# Shaping a nanobody against ribosomal protein eL30

Consider a methionine on a helix, its flexible, oily side chain nestled among the loops of a nanobody. It belongs to our target, the eukaryotic large ribosomal subunit protein eL30. All structures and binding effects here come from prediction, and none from laboratory measurement.

The target: MAKKSKKNAGDNINAKLQLVMKSGKYQFGRKSCLKALRTGKGKLVVVSSNCPPIQRSVIEYYAMLSKCGVHDYHGDNNDLGTACGKLFRISCLIITDVGDSDIIKTNE

The starting nanobody: EVQLLESGGGEVQPGGSLRLSCAASGFSLSYYSMSWYRQAPGKQREWVSTILTAGLTFYAESVKGRFTISRDNAKNTLYLQMSSLRAEDTAVYYCAKLDIVFPGRLPRADDGGYWGQGTLVTVKP

Backbone model:
């Protein structure tokens, strides 16, 4: 039974992010994201719905040039911060090691 | 409710041209990266092209110079202009709004988002 994922991906993402926070490696913020992208260490960038458009465009561009995925988070920077278990807003974050999480399935 | 509907497929001779359309409803496609994928009979689905939110475009090596991805925000429609078509381009073409985009990699169910139902392009041998 082939099924294309819809809104349910948003429901799964928060749990997967929490597992990355517990067992993986990551950096928050535009400067850290761009640095990791330029050095080829990024596996997945997660961008909030209200990330400034110019910042988002630069992040998307560098992610596409490297082997890094881009995830459009269905929530604003408050929602993304809360999903990561943080007391601050997060407009973008980059995952460099997923740890035990299956947030990235780039092979099969 | 999000829907993507591809059209414009058909039969064409080698060297011919087709323009595929993907009508989007339930969201503004200008706020998301949009992609085309294709699946030839007996083969894995492959990435064809992506247009980023800022309008930058990327193409698989096999179609570069022959295909052009574009969009019309007023019509909320994504396009793939195909020219110099070859027998190897025969496939079902899919328009996609994925939550997770990896250029040049196979799409997965866990990437989330939405797919169209596809439109068949047949290039005669």
């Amino acid at each position: 039974m082939a099924k294309k994922s819809k809104k349910n991906a948003g429901d799964n993402i928060n749990a997967k992010l929490q597992l990355v926070m517990k067992s993986g490696k990551y950096q928050f913020g535009r400067k850290s994201c761009l640095k990791a992208l330029r050095t080829g260490k990024g596996k997945l960038v997660v961008v909030s719905s209200n990330c400034p458009p110019i910042q988002r465009s630069v992040i998307e561009y560098y992610a596409m040039l490297s082997k890094c995925g881009v995830h459009d988070y269905h929530g604003d920077n408050n929602d993304l911060g809360t999903a990561c278990g943080k007391l601050f807003r997060i407009s973008c974050l980059i995952i460099t090691d997923v740890g035990d999480s299956d947030i990235i399935k780039t092979n099969e | 409710e999000v829907q993507l509907l591809e059209s414009g497929g058909g039969e064409v001779q080698p060297g011919g041209s087709l323009r595929l359309s993907c009508a989007a409803s339930g969201f503004s496609l200008s706020y998301y990266s949009m992609s085309w994928y294709r699946q030839a009979p007996g083969k894995q689905r492959e990435w064809v092209s992506t247009i980023l939110t800022a309008g930058l475009t990327f193409y698989a090596e096999s179609v570069k110079g022959r295909f052009t991805i574009s969009r019309d925000n007023a019509k909320n429609t994504l396009y793939l202009q195909m020219s110099s078509l070859r027998a190897e381009d025969t496939a079902v073409y899919y328009c996609a709004k994925l939550d997770i985009v990896f250029p040049g990699r196979l799409p997965r169910a866990d990437d989330g988002g939405y797919w169209g139902q596809g439109t068949l392009v047949t290039v005669k041998p």

Numbering runs sequentially along each chain, without an antibody scheme. Our methionine is target M64, initially met by binder L52 and F58 from CDR2 and P103 from CDR3. Nearby, binder D99 and V101 form backbone hydrogen bonds with target strand residues D72 and V70. Each candidate is built from, and compared with, the best design so far, which we call the template.

## 1. A54->S

Binder A54, in CDR2, grazes target S57. With serine there, the predicted interaction is weakened. No reliable pose emerges, so the cost of this small hydroxyl goes unexplained.

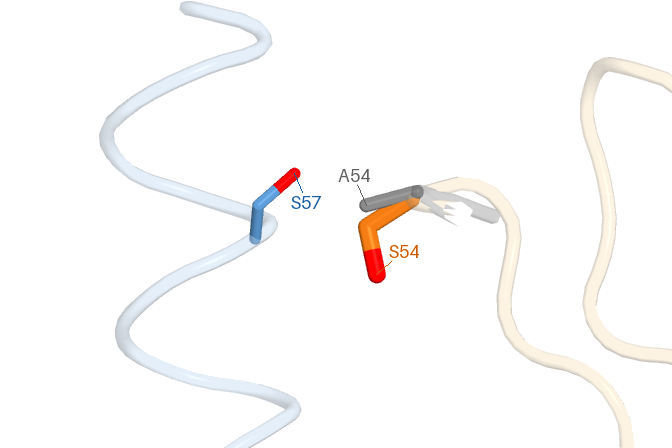
A54->S overlaid on the template's pose near target S57, with the old side chain gray, the new orange and target residues blue. These views use one predicted model apiece and draw its polar contacts as dashes; only those that persist from model to model count as bonds in the text.

## 2. Y32->H

In CDR1, binder Y32 lightly touches target D72. The computed effect of histidine is unfavorable for binding. The candidate cannot be placed confidently; perhaps a smaller, more polar ring fills the space poorly.

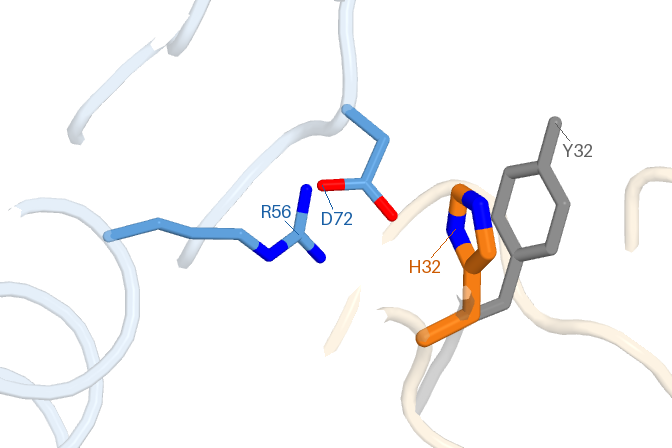
Y32->H with target R56 and D72.

## 3. Y32->R

Arginine puts a positive charge at the same position, beside acidic target D72. According to the prediction, this candidate binds worse than the template. Its pose is uncertain, and an opposite charge nearby is apparently no substitute for tyrosine.

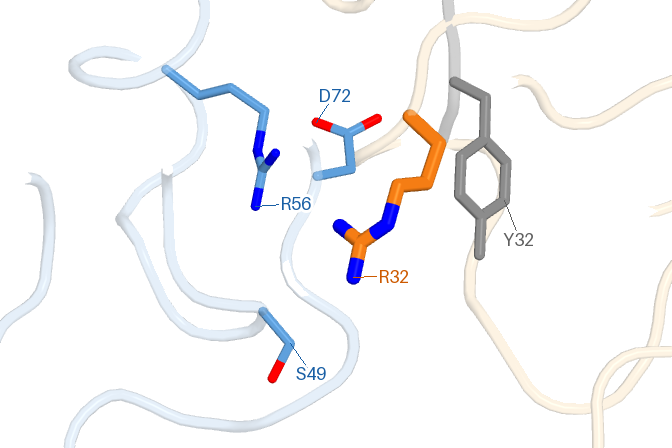
Y32->R with target S49, R56 and D72.

## 4. Y114->S

Binder Y114, in CDR3, brushes S5, K6 and K7 near the target's N terminus. In our screen, serine is predicted to weaken binding. We get no dependable geometry, though the lost ring may help support CDR3 itself.

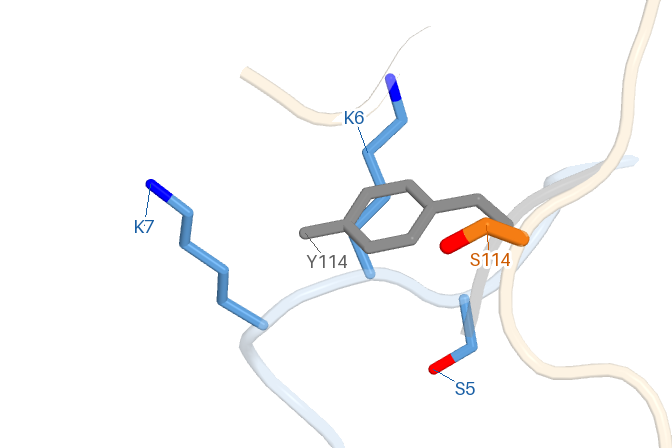
Y114->S overlaid on the template's pose near target S5, K6 and K7.

## 5. L52->R

Binder L52 rests against E60, Y61 and M64 on the target helix. Predicted binding with arginine worsens, and the pose is unresolved. Although arginine could pair with glutamate, a long, charged side chain probably suits this largely nonpolar patch poorly.

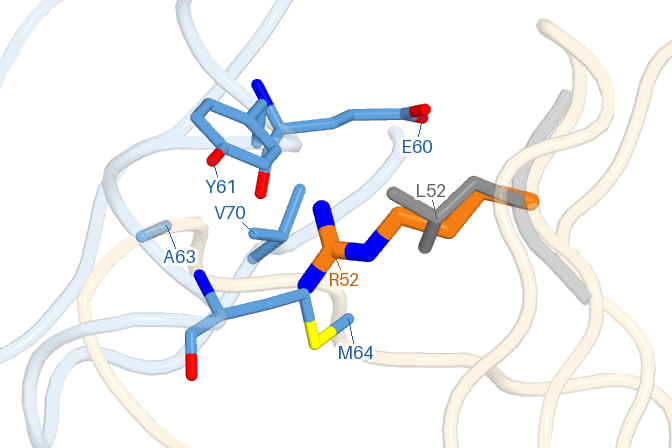
L52->R overlaid on the template's pose near target E60, Y61 and M64.

## 6. F102->Y

Binder F102, in CDR3, lies against target C68, G69 and T106. When tyrosine is introduced, modelled binding is weakened. No convincing complex results, possibly because the added hydroxyl finds neither room nor a hydrogen-bond partner.

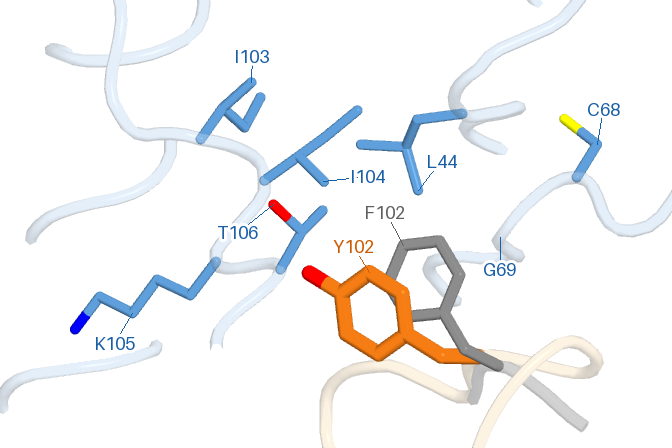
F102->Y with target residues including C68, G69 and T106.

## 7. L52->N

Asparagine offers roughly leucine's size, with a polar amide, where binder L52 meets target E60, Y61 and M64. In this candidate, the predicted interaction is weakened. Placement is unreliable, but together with arginine, the result suggests a need for hydrophobic character.

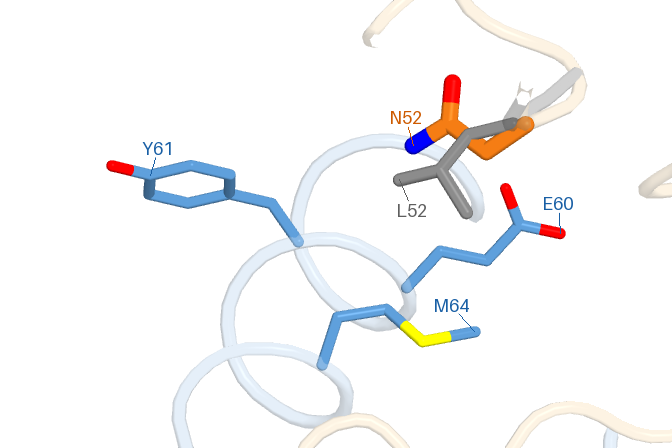
L52->N overlaid on the template's pose near target E60, Y61 and M64.

## 8. D110->E

Binder D110, in CDR3, just reaches target K105, and glutamate extends its charge by a carbon. The predicted effect on binding is unfavorable. With no trustworthy pose and such a faint original contact, the cause remains open.

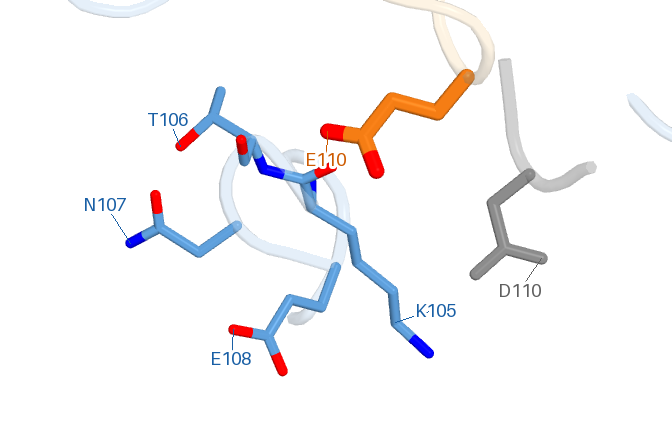
D110->E overlaid on the template's pose near target K105 through E108.

## 9. D99->E

Binder D99 pairs its backbone with that of target D72 and hydrogen-bonds to target H74. According to the prediction, the glutamate candidate binds worse than the template. Its contacts are uncertain, but since the charge is unchanged, side-chain reach probably matters.

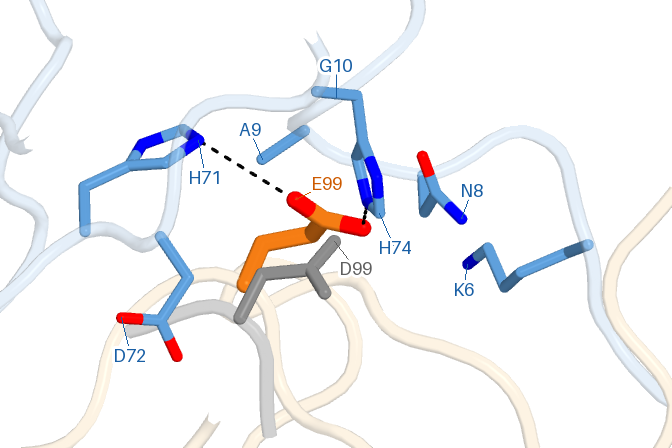
D99->E with target residues including H71, D72 and H74.

## 10. D99->K

Lysine reverses the charge at that same position beside target D72 and H74. In our screen, it is predicted to weaken binding, and no clear pose appears. Both replacements are longer than aspartate, which may be what fits beside the strand.

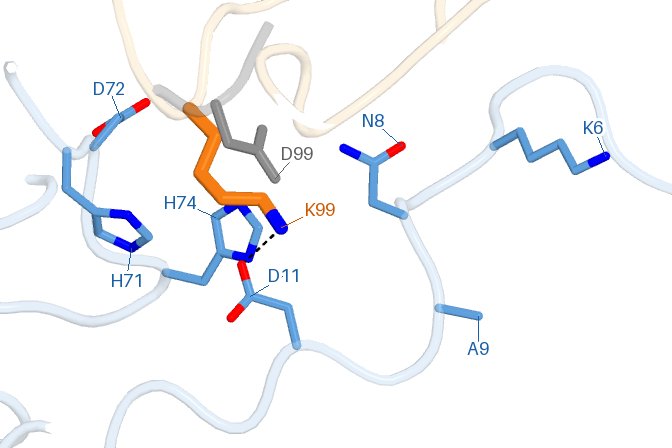
D99->K with target residues including K6, D72 and H74.

## 11. D110->Y

Now an aromatic ring replaces the binder aspartate that skims target K105. Computed binding with tyrosine worsens, leaving the arrangement in doubt. Given the glutamate result, this short acid may help shape CDR3, although the target contacts cannot establish that.

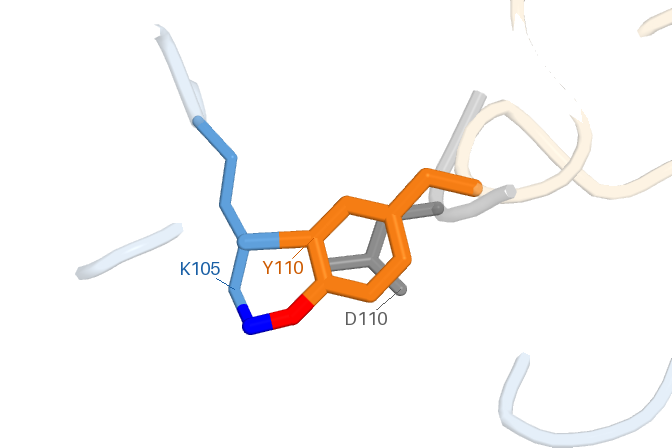
D110->Y with target K105.

## 12. L52->I

Isoleucine moves the branch point of binder L52, which contacts target E60, Y61 and M64. When it is introduced, predicted binding is essentially unchanged, and the template keeps leucine.

Binder I52 retains target E60 and Y61 but loses M64, while binder F102 gains contact with target L44. Unlike arginine and asparagine, isoleucine keeps the position nonpolar, which likely explains why it is tolerated.

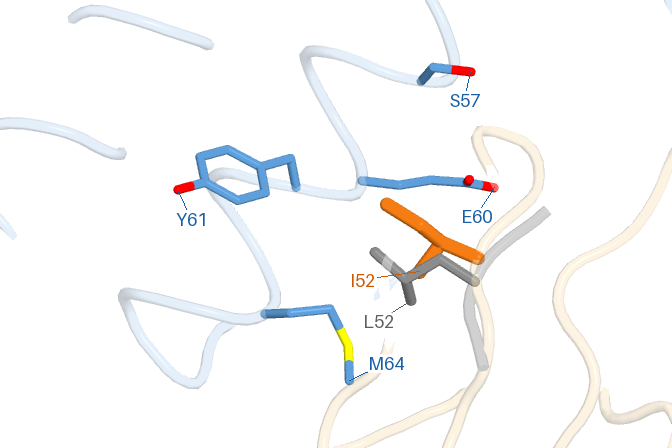
L52->I with target S57, E60, Y61 and M64.

## 13. G113->L

Binder G113, in CDR3, makes glancing contact with target K6. In the leucine candidate, the modelled interaction is weakened. There is no settled pose; leucine might crowd its neighbors or resist a backbone bend that glycine allows.

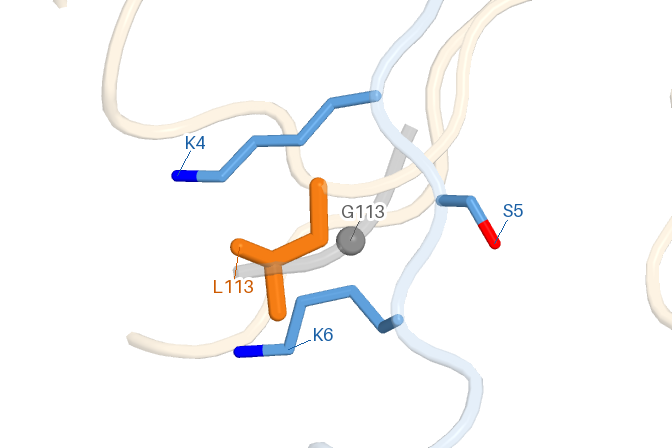
G113->L with target K4, S5 and K6.

## 14. G112->V

Next door, binder G112 scarcely meets target A9, and valine adds a branched side chain. The predicted effect is strongly favorable for binding, and this candidate becomes the template.

Yet V112 makes no persistent contact with the target. Instead, the pose shifts. Binder Y31 now leans on target P53, binder Y32 on target R56, and binder P103 on target C68. In exchange, binder L52 leaves target E60, and binder L56 and F58 leave target Y61. Valine restricts the backbone far more than glycine does, so it plausibly favors a CDR3 shape that brings CDR1 against the helix.

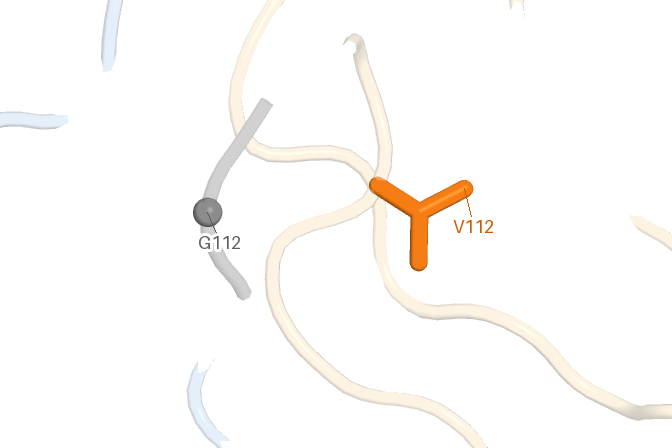
G112->V with the old binder overlaid on the new pose and no target residue close enough to draw.

## 15. Y32->I

In the template carrying V112, binder Y32 lies against target R56. According to the prediction, the isoleucine candidate binds far worse. It has no reliable placement, perhaps because a branched aliphatic group lacks the flat face a ring can offer arginine.

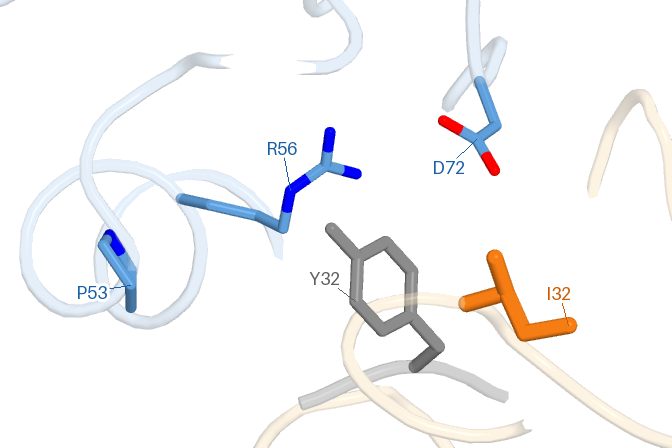
Y32->I with target P53, R56 and D72.

## 16. Y32->F

Phenylalanine keeps the ring that meets target R56 and removes only the hydroxyl. In our screen, it is predicted to weaken binding greatly, with the pose undetermined. A ring alone seems insufficient: the hydroxyl appears to matter, although the contacts identify no target hydrogen bond for it.

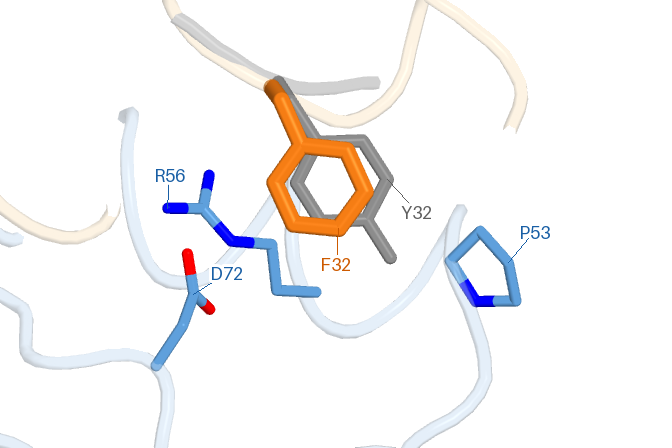
Y32->F overlaid on the template's pose near target P53, R56 and D72.

## 17. R105->E

Binder R105, in CDR3, now only brushes target K105. Predicted binding with glutamate worsens sharply, and no credible pose remains. That light contact does not explain the loss; repulsion from target E108 or a disturbed CDR3 are possibilities.

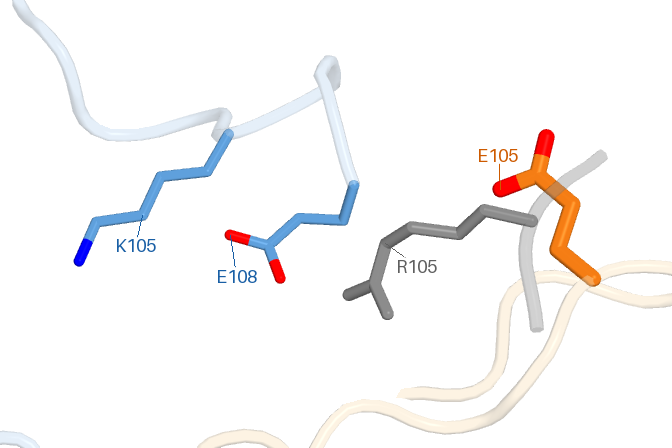
R105->E overlaid on the template's pose near target K105 and E108.

## 18. Y32->W

Tryptophan offers a larger ring system where binder Y32 meets target R56. When it is introduced, modelled binding is severely weakened, and the geometry is unclear. Every replacement tried here is consistent with a need for tyrosine's particular combination of ring size and hydroxyl.

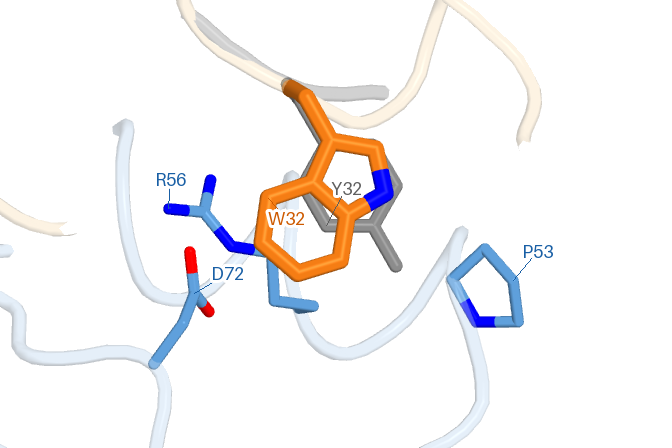
Y32->W overlaid on the template's pose near target P53, R56 and D72.

## 19. T53->A

Binder T53, in CDR2, presses against target E60 and hydrogen-bonds to it through both backbone and side chain. In the alanine candidate, the predicted interaction is strengthened, and the replacement is carried forward.

A53 keeps only the backbone bond, and elsewhere binder Y114 loses its packing against target S5. Lost contacts do not themselves explain a gain, but a smaller side chain may let target E60 settle more comfortably against the binder's backbone.

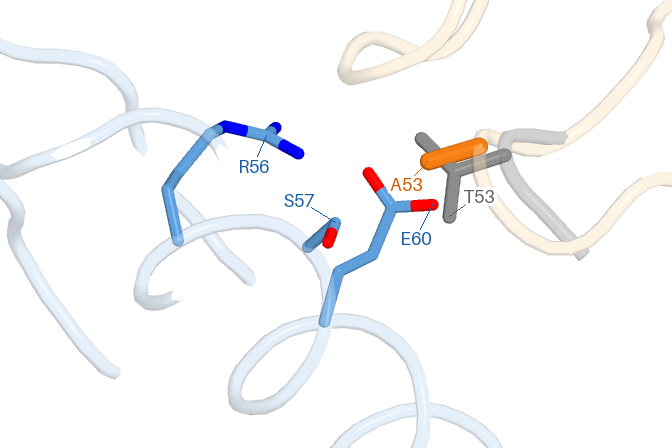
T53->A with target R56, S57 and E60.

## What this target wants

The best design combines G112->V and T53->A. It is predicted to bind far better than the starting nanobody, with moderate confidence in its interface.

Its sequence: EVQLLESGGGEVQPGGSLRLSCAASGFSLSYYSMSWYRQAPGKQREWVSTILAAGLTFYAESVKGRFTISRDNAKNTLYLQMSSLRAEDTAVYYCAKLDIVFPGRLPRADDVGYWGQGTLVTVKP

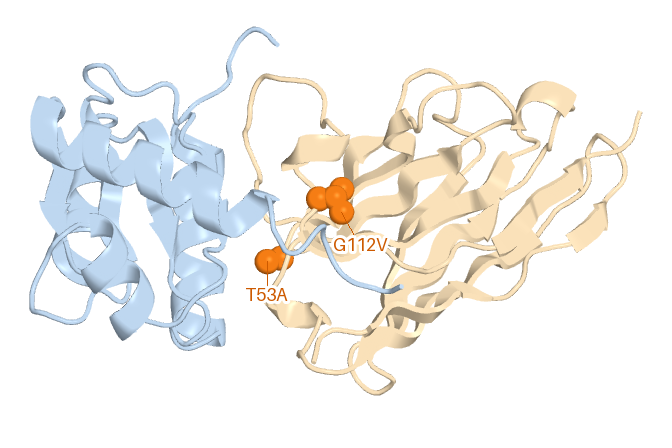
The final complex, with the target pale blue, the binder pale orange and the replaced side chains as orange spheres.

The predictions favor a CDR3 that runs along the target strand. Binder D99 and V101 supply the backbone pairing, binder I100 rests on target H71, and binder D99 and Y114 meet target H74. Target M64 is covered by nonpolar binder L52, V101 and P103, with isoleucine tolerated at 52 in the starting design. Binder F102 lies against target G69 and I104, and binder R108 hydrogen-bonds to the backbone of target K105.

Along the helix, the favored design lays binder Y31 against target P53, I54 and S57, and binder Y32 against target R56. Target E60 takes hydrogen bonds from binder S33 and the backbone of a small residue at binder position 53. Valine at binder position 112 seems to support this arrangement indirectly.

In the binder, the predictions argue against polar side chains at 52, longer ones at 99 or 110, added hydroxyls at 54 or 102, bulk at 113, an acid at 105, and giving up tyrosine at 32 or 114. Several of these positions hardly touch the target, so a light contact should not be taken as freedom to change a residue.